Researcher: This site on an ABM domain-containing protein from Gammaproteobacteria mixes nonpolar side chains with acidic and basic ones. How does a 79-residue minibinder cover the greasy parts while accommodating the charges?

The target is: MFTQGHFVNAEIRIKEEVDINLALTAIEQFCADMNSEAGCSFAMALQDKQDPRRIILWERYEDEAASQRHFDEAHTQRFIHSGLTEFVQATLCQLPVKEPVA

The starting binder is: NSSEFYEFKDNKGVFVSYDSKNGKYSVALVEIDGESLDFYFYGGTSSKEEYEELKEEALEIAEDLSEEEFEEFLEERYR

A model of the two together, with the target as the first chain:
Amino acid sequence: MFTQGHFVNAEIRIKEEVDINLALTAIEQFCADMNSEAGCSFAMALQDKQDPRRIILWERYEDEAASQRHFDEAHTQRFIHSGLTEFVQATLCQLPVKEPVA
Amino acid sequence: NSSEFYEFKDNKGVFVSYDSKNGKYSVALVEIDGESLDFYFYGGTSSKEEYEELKEEALEIAEDLSEEEFEEFLEERYR
Repeated sequence: MFTQGHFVNAEIRIKEEVDINLALTAIEQFCADMNSEAGCSFAMALQDKQDPRRIILWERYEDEAASQRHFDEAHTQRFIHSGLTEFVQATLCQLPVKEPVA
Repeated sequence: NSSEFYEFKDNKGVFVSYDSKNGKYSVALVEIDGESLDFYFYGGTSSKEEYEELKEEALEIAEDLSEEEFEEFLEERYR
């Protein structure tokens, strides 16, 4: 169980002209590439049950620097420019932080 | 649904797929790096005739270009 981490929820959308199965195959490979990064603890793709082209990438990095290195990785840039998907948004997250009592 | 992967020498490939639910064909160029595959969308269509043309074009690109020429082609097209 993780007790800390720099988490990213990235939403991407499979373009209308792209066959979903081709894109899902490429996304699976991209997740494998992310999982091979030393600073990435996991990366997985989640598909919206109501909108098959809506994909959430759920990622964990050991720190913010590792997530910045991920963005600079050649495999990340190749995926971004592959013509398969478009970026929708990303939410940077951490494990919940409780306010101190007293 | 069906898919095929055509592997060529020098780490080049072509991936094709058919989505029977939506009647859509897709063609991608592939760059092989060890066990990793990098996909580049070449074209998609609901026309089988247009698909066969796209597929033939992609296959010729992967077959005819050297590894360096293929990488340059991808870099220029997908920048």

Modeller: We can compare each mutant with the working design, the best so far. All structures and binding outcomes here are computed predictions, not measurements.

Researcher: On the binder's fourth strand, S36 grazes target Q29 and D33, and F39 rests on target T25 and A26. Do S36→K and F39→S leave affinity intact?

Modeller: No, predicted affinity drops sharply, and no reliable pose emerges. Losing the ring probably uncovers part of the target helix, though either change could contribute.

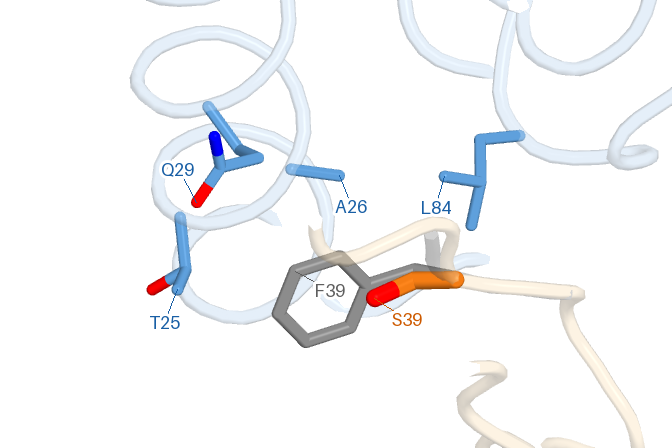
F39→S is overlaid on the earlier pose, with the old side chain gray, the new one orange, and target T25, A26, Q29 and L84 blue. Each close-up shows one of several predicted models, with close polar atoms joined by dashes; the description keeps to bonds found in a majority of the models.

Researcher: Choose one label for F39→D alone, at that same helix contact: beneficial, detrimental or neutral.

Modeller: Strongly detrimental in the prediction, with no dependable placement. Aspartate likely puts a water-loving charge where the ring supplied nonpolar packing.

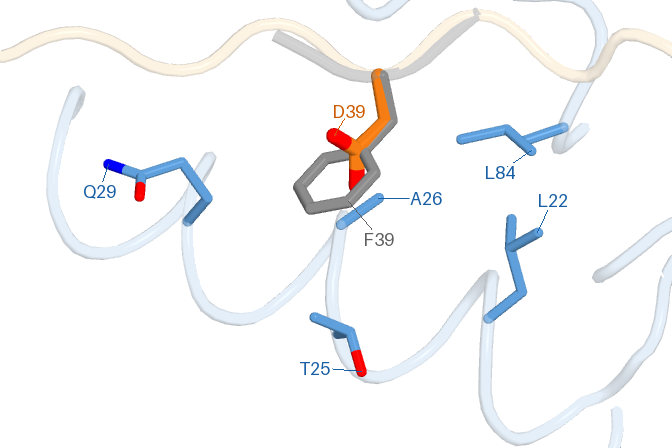
F39→D is overlaid on the earlier pose near target L22, T25 and A26.

Researcher: On the third strand, binder S26 sits against target D19 and hydrogen-bonds to its backbone, while V27 brushes target L22. Rate S26→Y with V27→F.

Modeller: Very harmful, the prediction suggests, leaving the pose uncertain. Two large rings may crowd a close approach, but their effects cannot be separated.

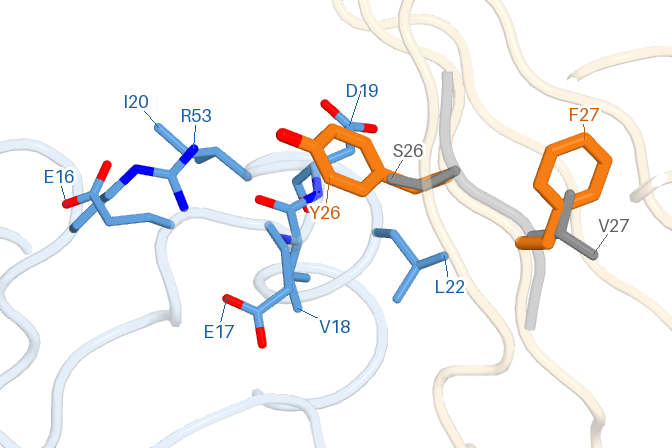
S26→Y and V27→F are overlaid on the earlier pose near target D19 and L22.

Researcher: Binder loop residue E35 skims target Q29. Fourth-strand F41 nestles among target E17, V18, G83 and L84, with a backbone-to-backbone hydrogen bond to target S82. Does affinity survive E35→Q with F41→E?

Modeller: No, computed affinity falls steeply, without a convincing complex. I suspect the cost of burying a carboxylate in the ring's place, although this pair cannot establish that.

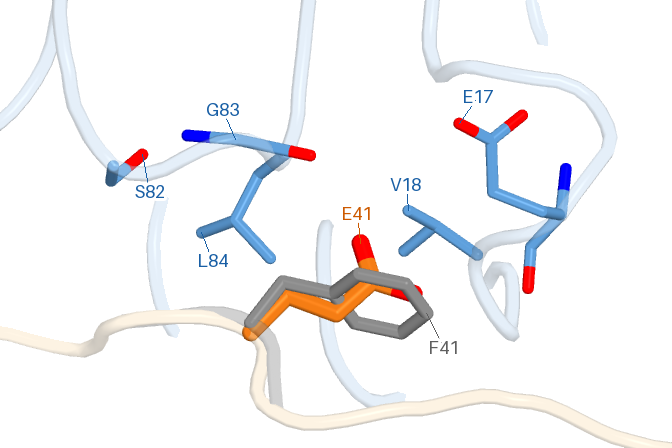
F41→E is overlaid on the earlier pose near target V18, G83 and L84.

Researcher: Binder N22, in a loop, has no lasting target contact. Which label fits N22→E?

Modeller: Beneficial, by a large predicted margin. Glutamate forms a salt bridge with target R53, plausibly anchoring the loop. Binder F41 also reaches target L22, while binder L37 loses its backbone hydrogen bond to target Q29. This becomes the working design.

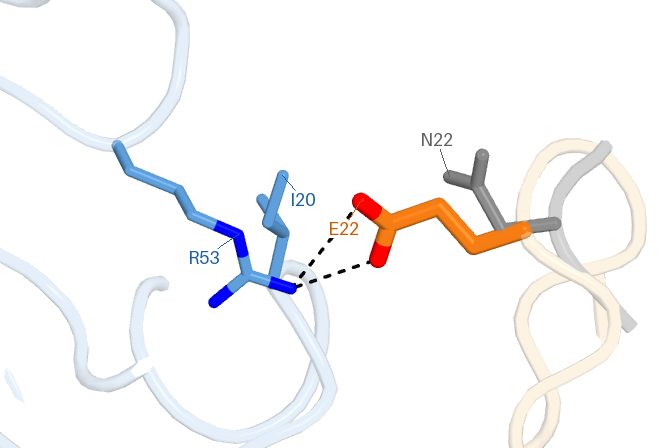
N22→E is shown with target I20 and R53.

Researcher: Binder K24, on the third strand, hydrogen-bonds to the backbone of target E16 but lies near the similarly positive target R53. Rate K24→T.

Modeller: Most likely very harmful, with no trustworthy pose predicted. Threonine may be too short for that bond, outweighing any relief from repulsion.

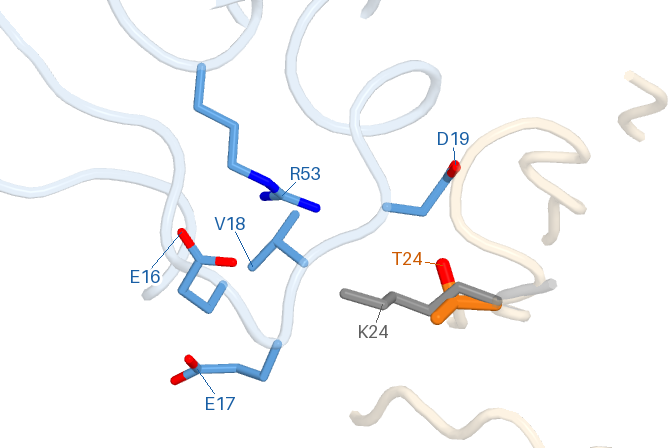
K24→T is overlaid on the earlier pose near target E16 and R53.

Researcher: Binder Y40, on the fourth strand, leans on target R78 and S82. Does Y40→I leave affinity intact?

Modeller: Yes, predicted affinity is about the same. Isoleucine keeps only the target S82 contact, while binder Y78 meets target H81 and binder S26 gains a hydrogen bond to target D19. The ring seems dispensable, but without a clear gain the working design keeps tyrosine.

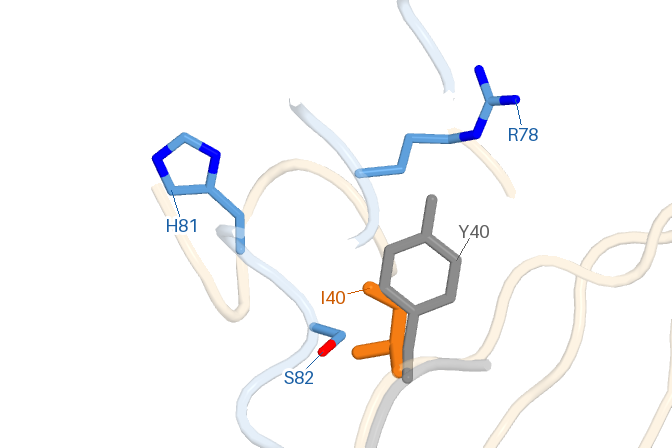
Y40→I is shown with target R78, H81 and S82.

Researcher: Binder E31, on the third strand, only grazes target R78. Is E31→Q beneficial, detrimental or neutral?

Modeller: Beneficial, with a large computed gain, so it joins the working design. Glutamine has no persistent target contact. Elsewhere, binder S26 gains a hydrogen bond to target D19, binder L37 regains its bond to target Q29, and the close charge pairing between binder D19 and target D19 disappears. The benefit may be indirect; these contacts don't fully explain it.

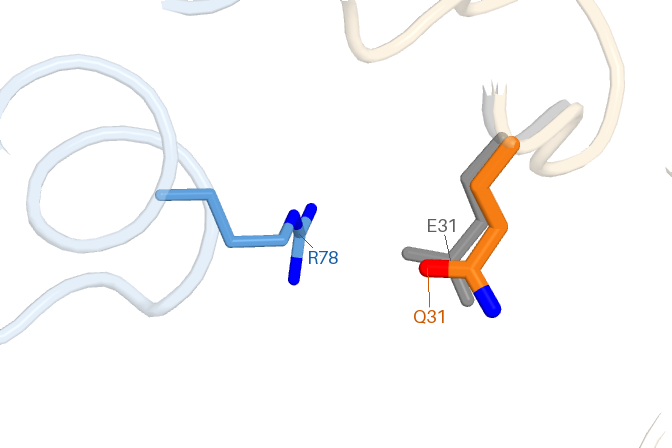
E31→Q is shown with target R78.

Researcher: The binder's terminal N1 touches target N21. Its second-strand S17 hydrogen-bonds to target D19 and contacts target L22. Rate N1→L with S17→R.

Modeller: Very harmful, as modelled, with no settled pose. Arginine may not fit where serine did, though the terminal change could also matter.

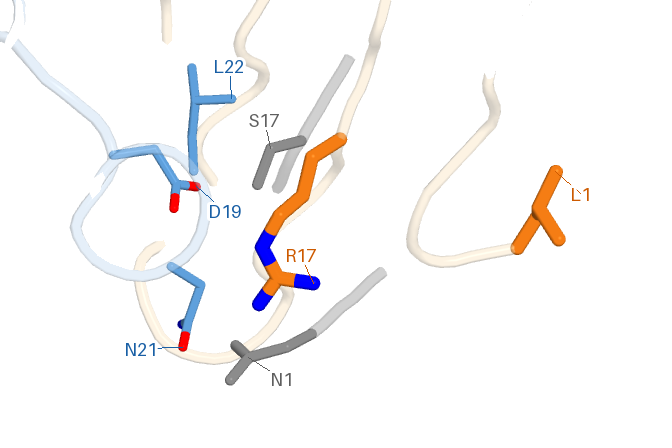
S17→R and N1→L are shown with target D19, N21 and L22.

Researcher: Back at binder K24, which bonds to the backbone of target E16, does K24→R preserve affinity?

Modeller: No, predicted affinity drops. Arginine lies against target E17 and D19 but loses that bond. Taken with threonine, this suggests that lysine's reach and geometry matter beyond its charge.

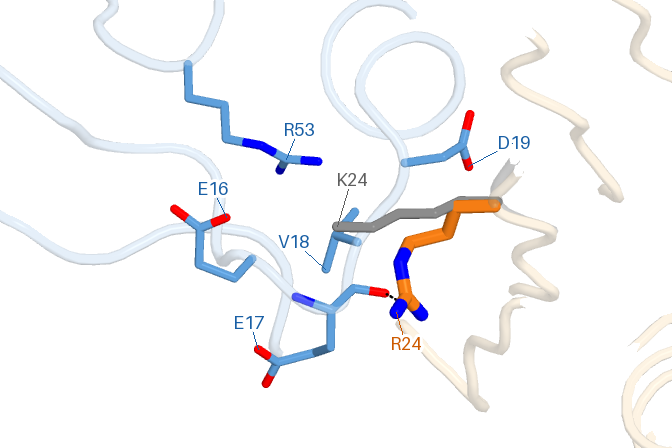
K24→R is shown with target E16, E17, D19 and R53.

Researcher: Binder E22 makes the salt bridge to target R53. Choose a label for E22→I.

Modeller: Detrimental, and heavily so in the prediction. No reliable pose results, perhaps because isoleucine cannot replace the charge pairing.

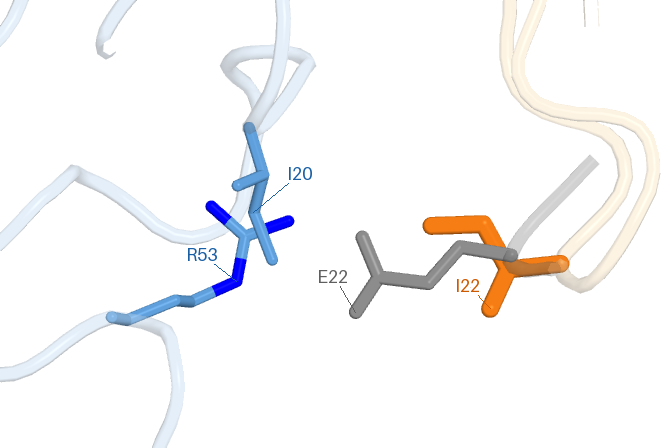
E22→I is shown with target I20 and R53.

Researcher: How would you rate E22→W, replacing the same bridging glutamate?

Modeller: Very harmful to predicted binding. Tryptophan merely brushes target I20, the salt bridge goes, and binder S26 loses a hydrogen bond to target D19. Asparagine, isoleucine and tryptophan all trail glutamate, pointing to the negative charge as the useful feature.

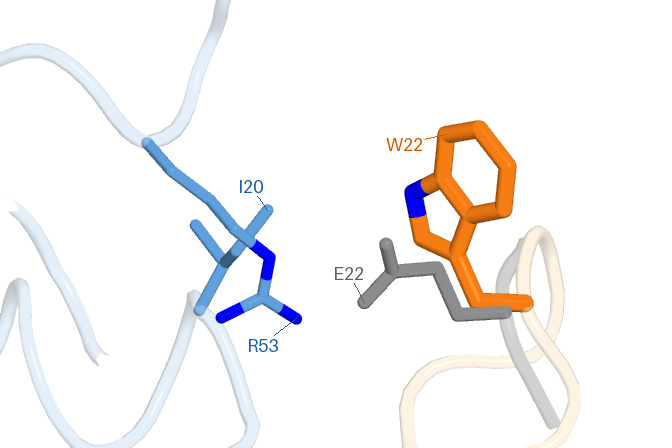
E22→W is shown with target I20 and R53.

Researcher: Binder Y25, on the third strand, has no regular target partner, while F39 covers target T25 and A26. Is affinity intact after Y25→F with F39→D?

Modeller: No, expected affinity plunges and the pose is unresolved. Aspartate was damaging alone earlier, so it probably suffices to explain this.

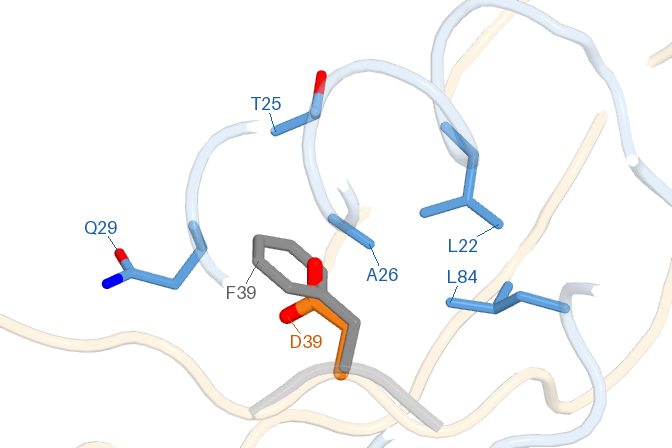
F39→D is overlaid on the earlier pose near target T25, A26 and Q29.

Researcher: Which label goes to F39→L, against those same helix residues?

Modeller: Detrimental, with a large predicted loss. Leucine contacts target L22, T25 and A26, but hydrogen bonds from binder S26 to target D19 and binder S36 to target D33 disappear. Being nonpolar seems insufficient; the ring's size and flatness may help seat the whole sheet.

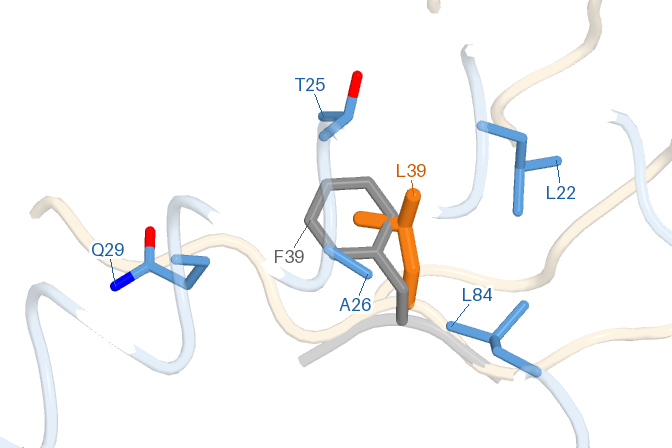
F39→L is shown with target L22, T25 and A26.

Researcher: On the fourth strand, binder L37 bonds through its backbone to target Q29, and Y40 lies against target R78 and S82. Rate L37→K with Y40→F.

Modeller: Beneficial, most likely: predicted binding improves, and both enter the working design. Lysine only skims target Q29, while phenylalanine keeps both of tyrosine's contacts. The hydroxyl appears unnecessary, but the contacts don't explain the gain, and neither change can take sole credit.

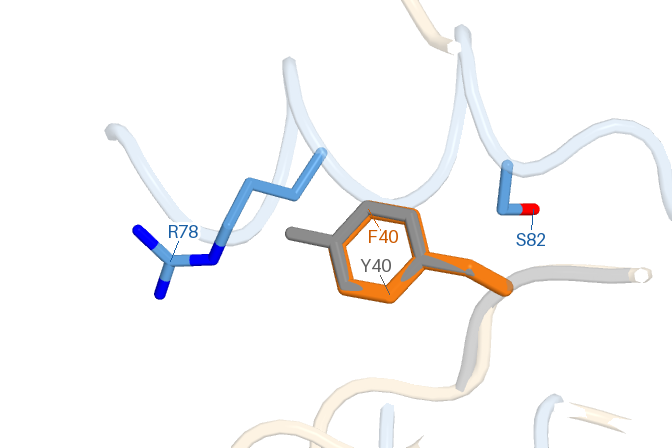
Y40→F is shown with target R78 and S82.

Researcher: Binder F41 now contacts target E17, V18, L22, G83 and L84, besides its backbone bond to target S82. Does F41→N leave affinity intact?

Modeller: No, modelled affinity drops greatly. Asparagine keeps the backbone bond and the target G83 and L84 contacts, even adding a hydrogen bond to that glycine's backbone, but loses target E17, V18 and L22. The polar bond apparently cannot repay the lost packing.

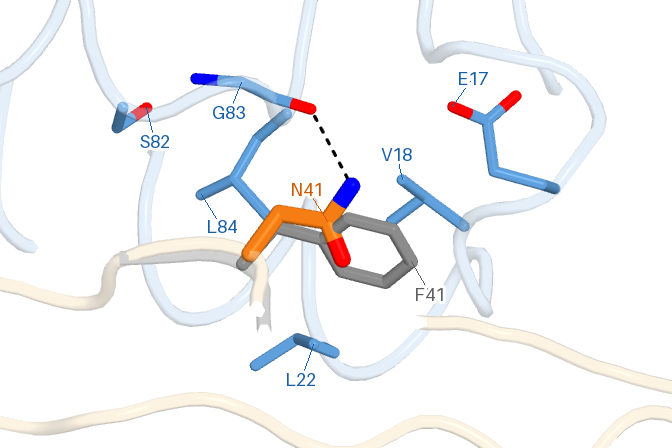
F41→N is shown with target V18, L22, G83 and L84.

Researcher: Binder N1 touches and hydrogen-bonds to target N21, and F41 fills the same niche. Choose a label for N1→Q with F41→A.

Modeller: Severely detrimental, by prediction. Glutamine hardly reaches target N21. Alanine retains target S82, G83 and L84 but loses the same contacts as asparagine did. The missing ring is a likely cause, though both changes may contribute.

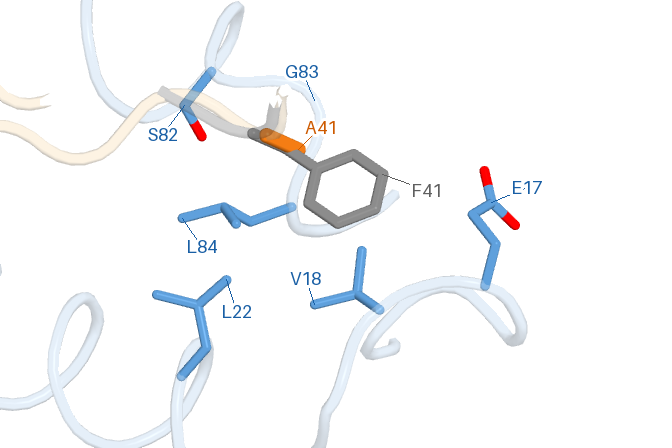
F41→A is shown with target E17, V18, L22 and L84.

Researcher: Binder F15, on the second strand, covers target L22 and T25, while F41 spans the loops bearing target V18 and L84. Rate F15→Y with F41→Y.

Modeller: Very harmful, the prediction indicates. Binder Y15 loses target T25; binder Y41 gains a hydrogen bond to the backbone of target E17 but loses target L22. Hydroxyls may disturb snug nonpolar packing, though I cannot say which one matters.

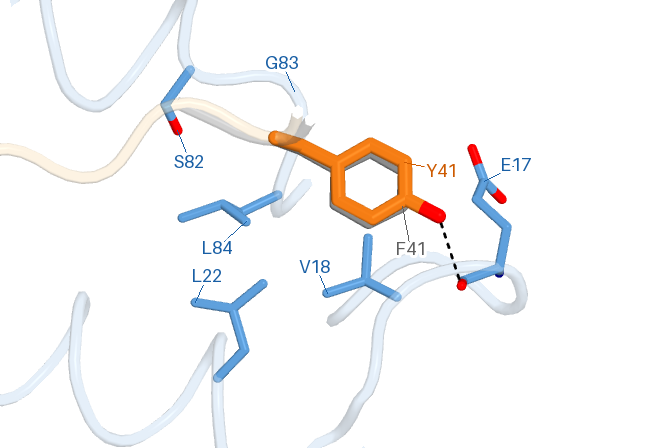
F41→Y is shown with target E17, V18 and L22.

Researcher: Which design is best overall?

Modeller: The one carrying N22→E, E31→Q, L37→K and Y40→F. It is predicted to bind far better than the start, with a confidently modelled interface.

Its sequence is: NSSEFYEFKDNKGVFVSYDSKEGKYSVALVQIDGESKDFFFYGGTSSKEEYEELKEEALEIAEDLSEEEFEEFLEERYR

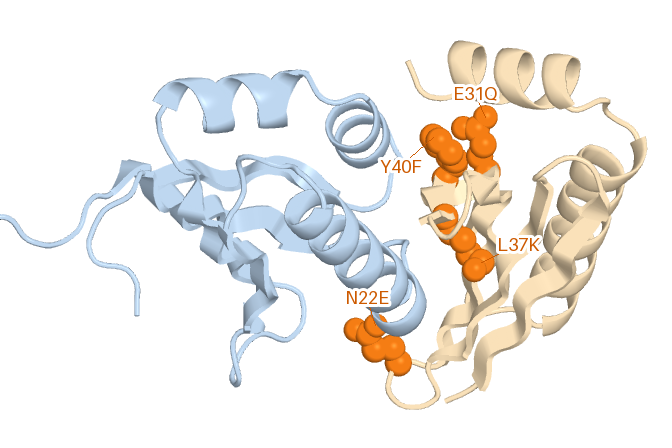
The final complex shows the target in pale blue and the binder in pale orange, with side chains that differ from the start as orange spheres.

Researcher: What does this target want from a binder?

Modeller: The predictions favor phenylalanine at binder positions 39 and 41, one against target T25 and A26, the other among target V18, L22 and L84. Around them, they favor glutamate at 22 for target R53 and lysine at 24 for the backbone of target E16. Neutral glutamine is preferred to glutamate at binder position 31. Position 40 is more tolerant, with phenylalanine doing well alongside lysine at 37.

On evidence from paired changes only, they also favor keeping binder F15 and the small serines at 17 and 26, beside target L22 and D19. They argue against crowding those serines, putting hydrophobic residues at 22, replacing the lysine at 24, or trading the rings at 39 and 41 for smaller or more polar side chains.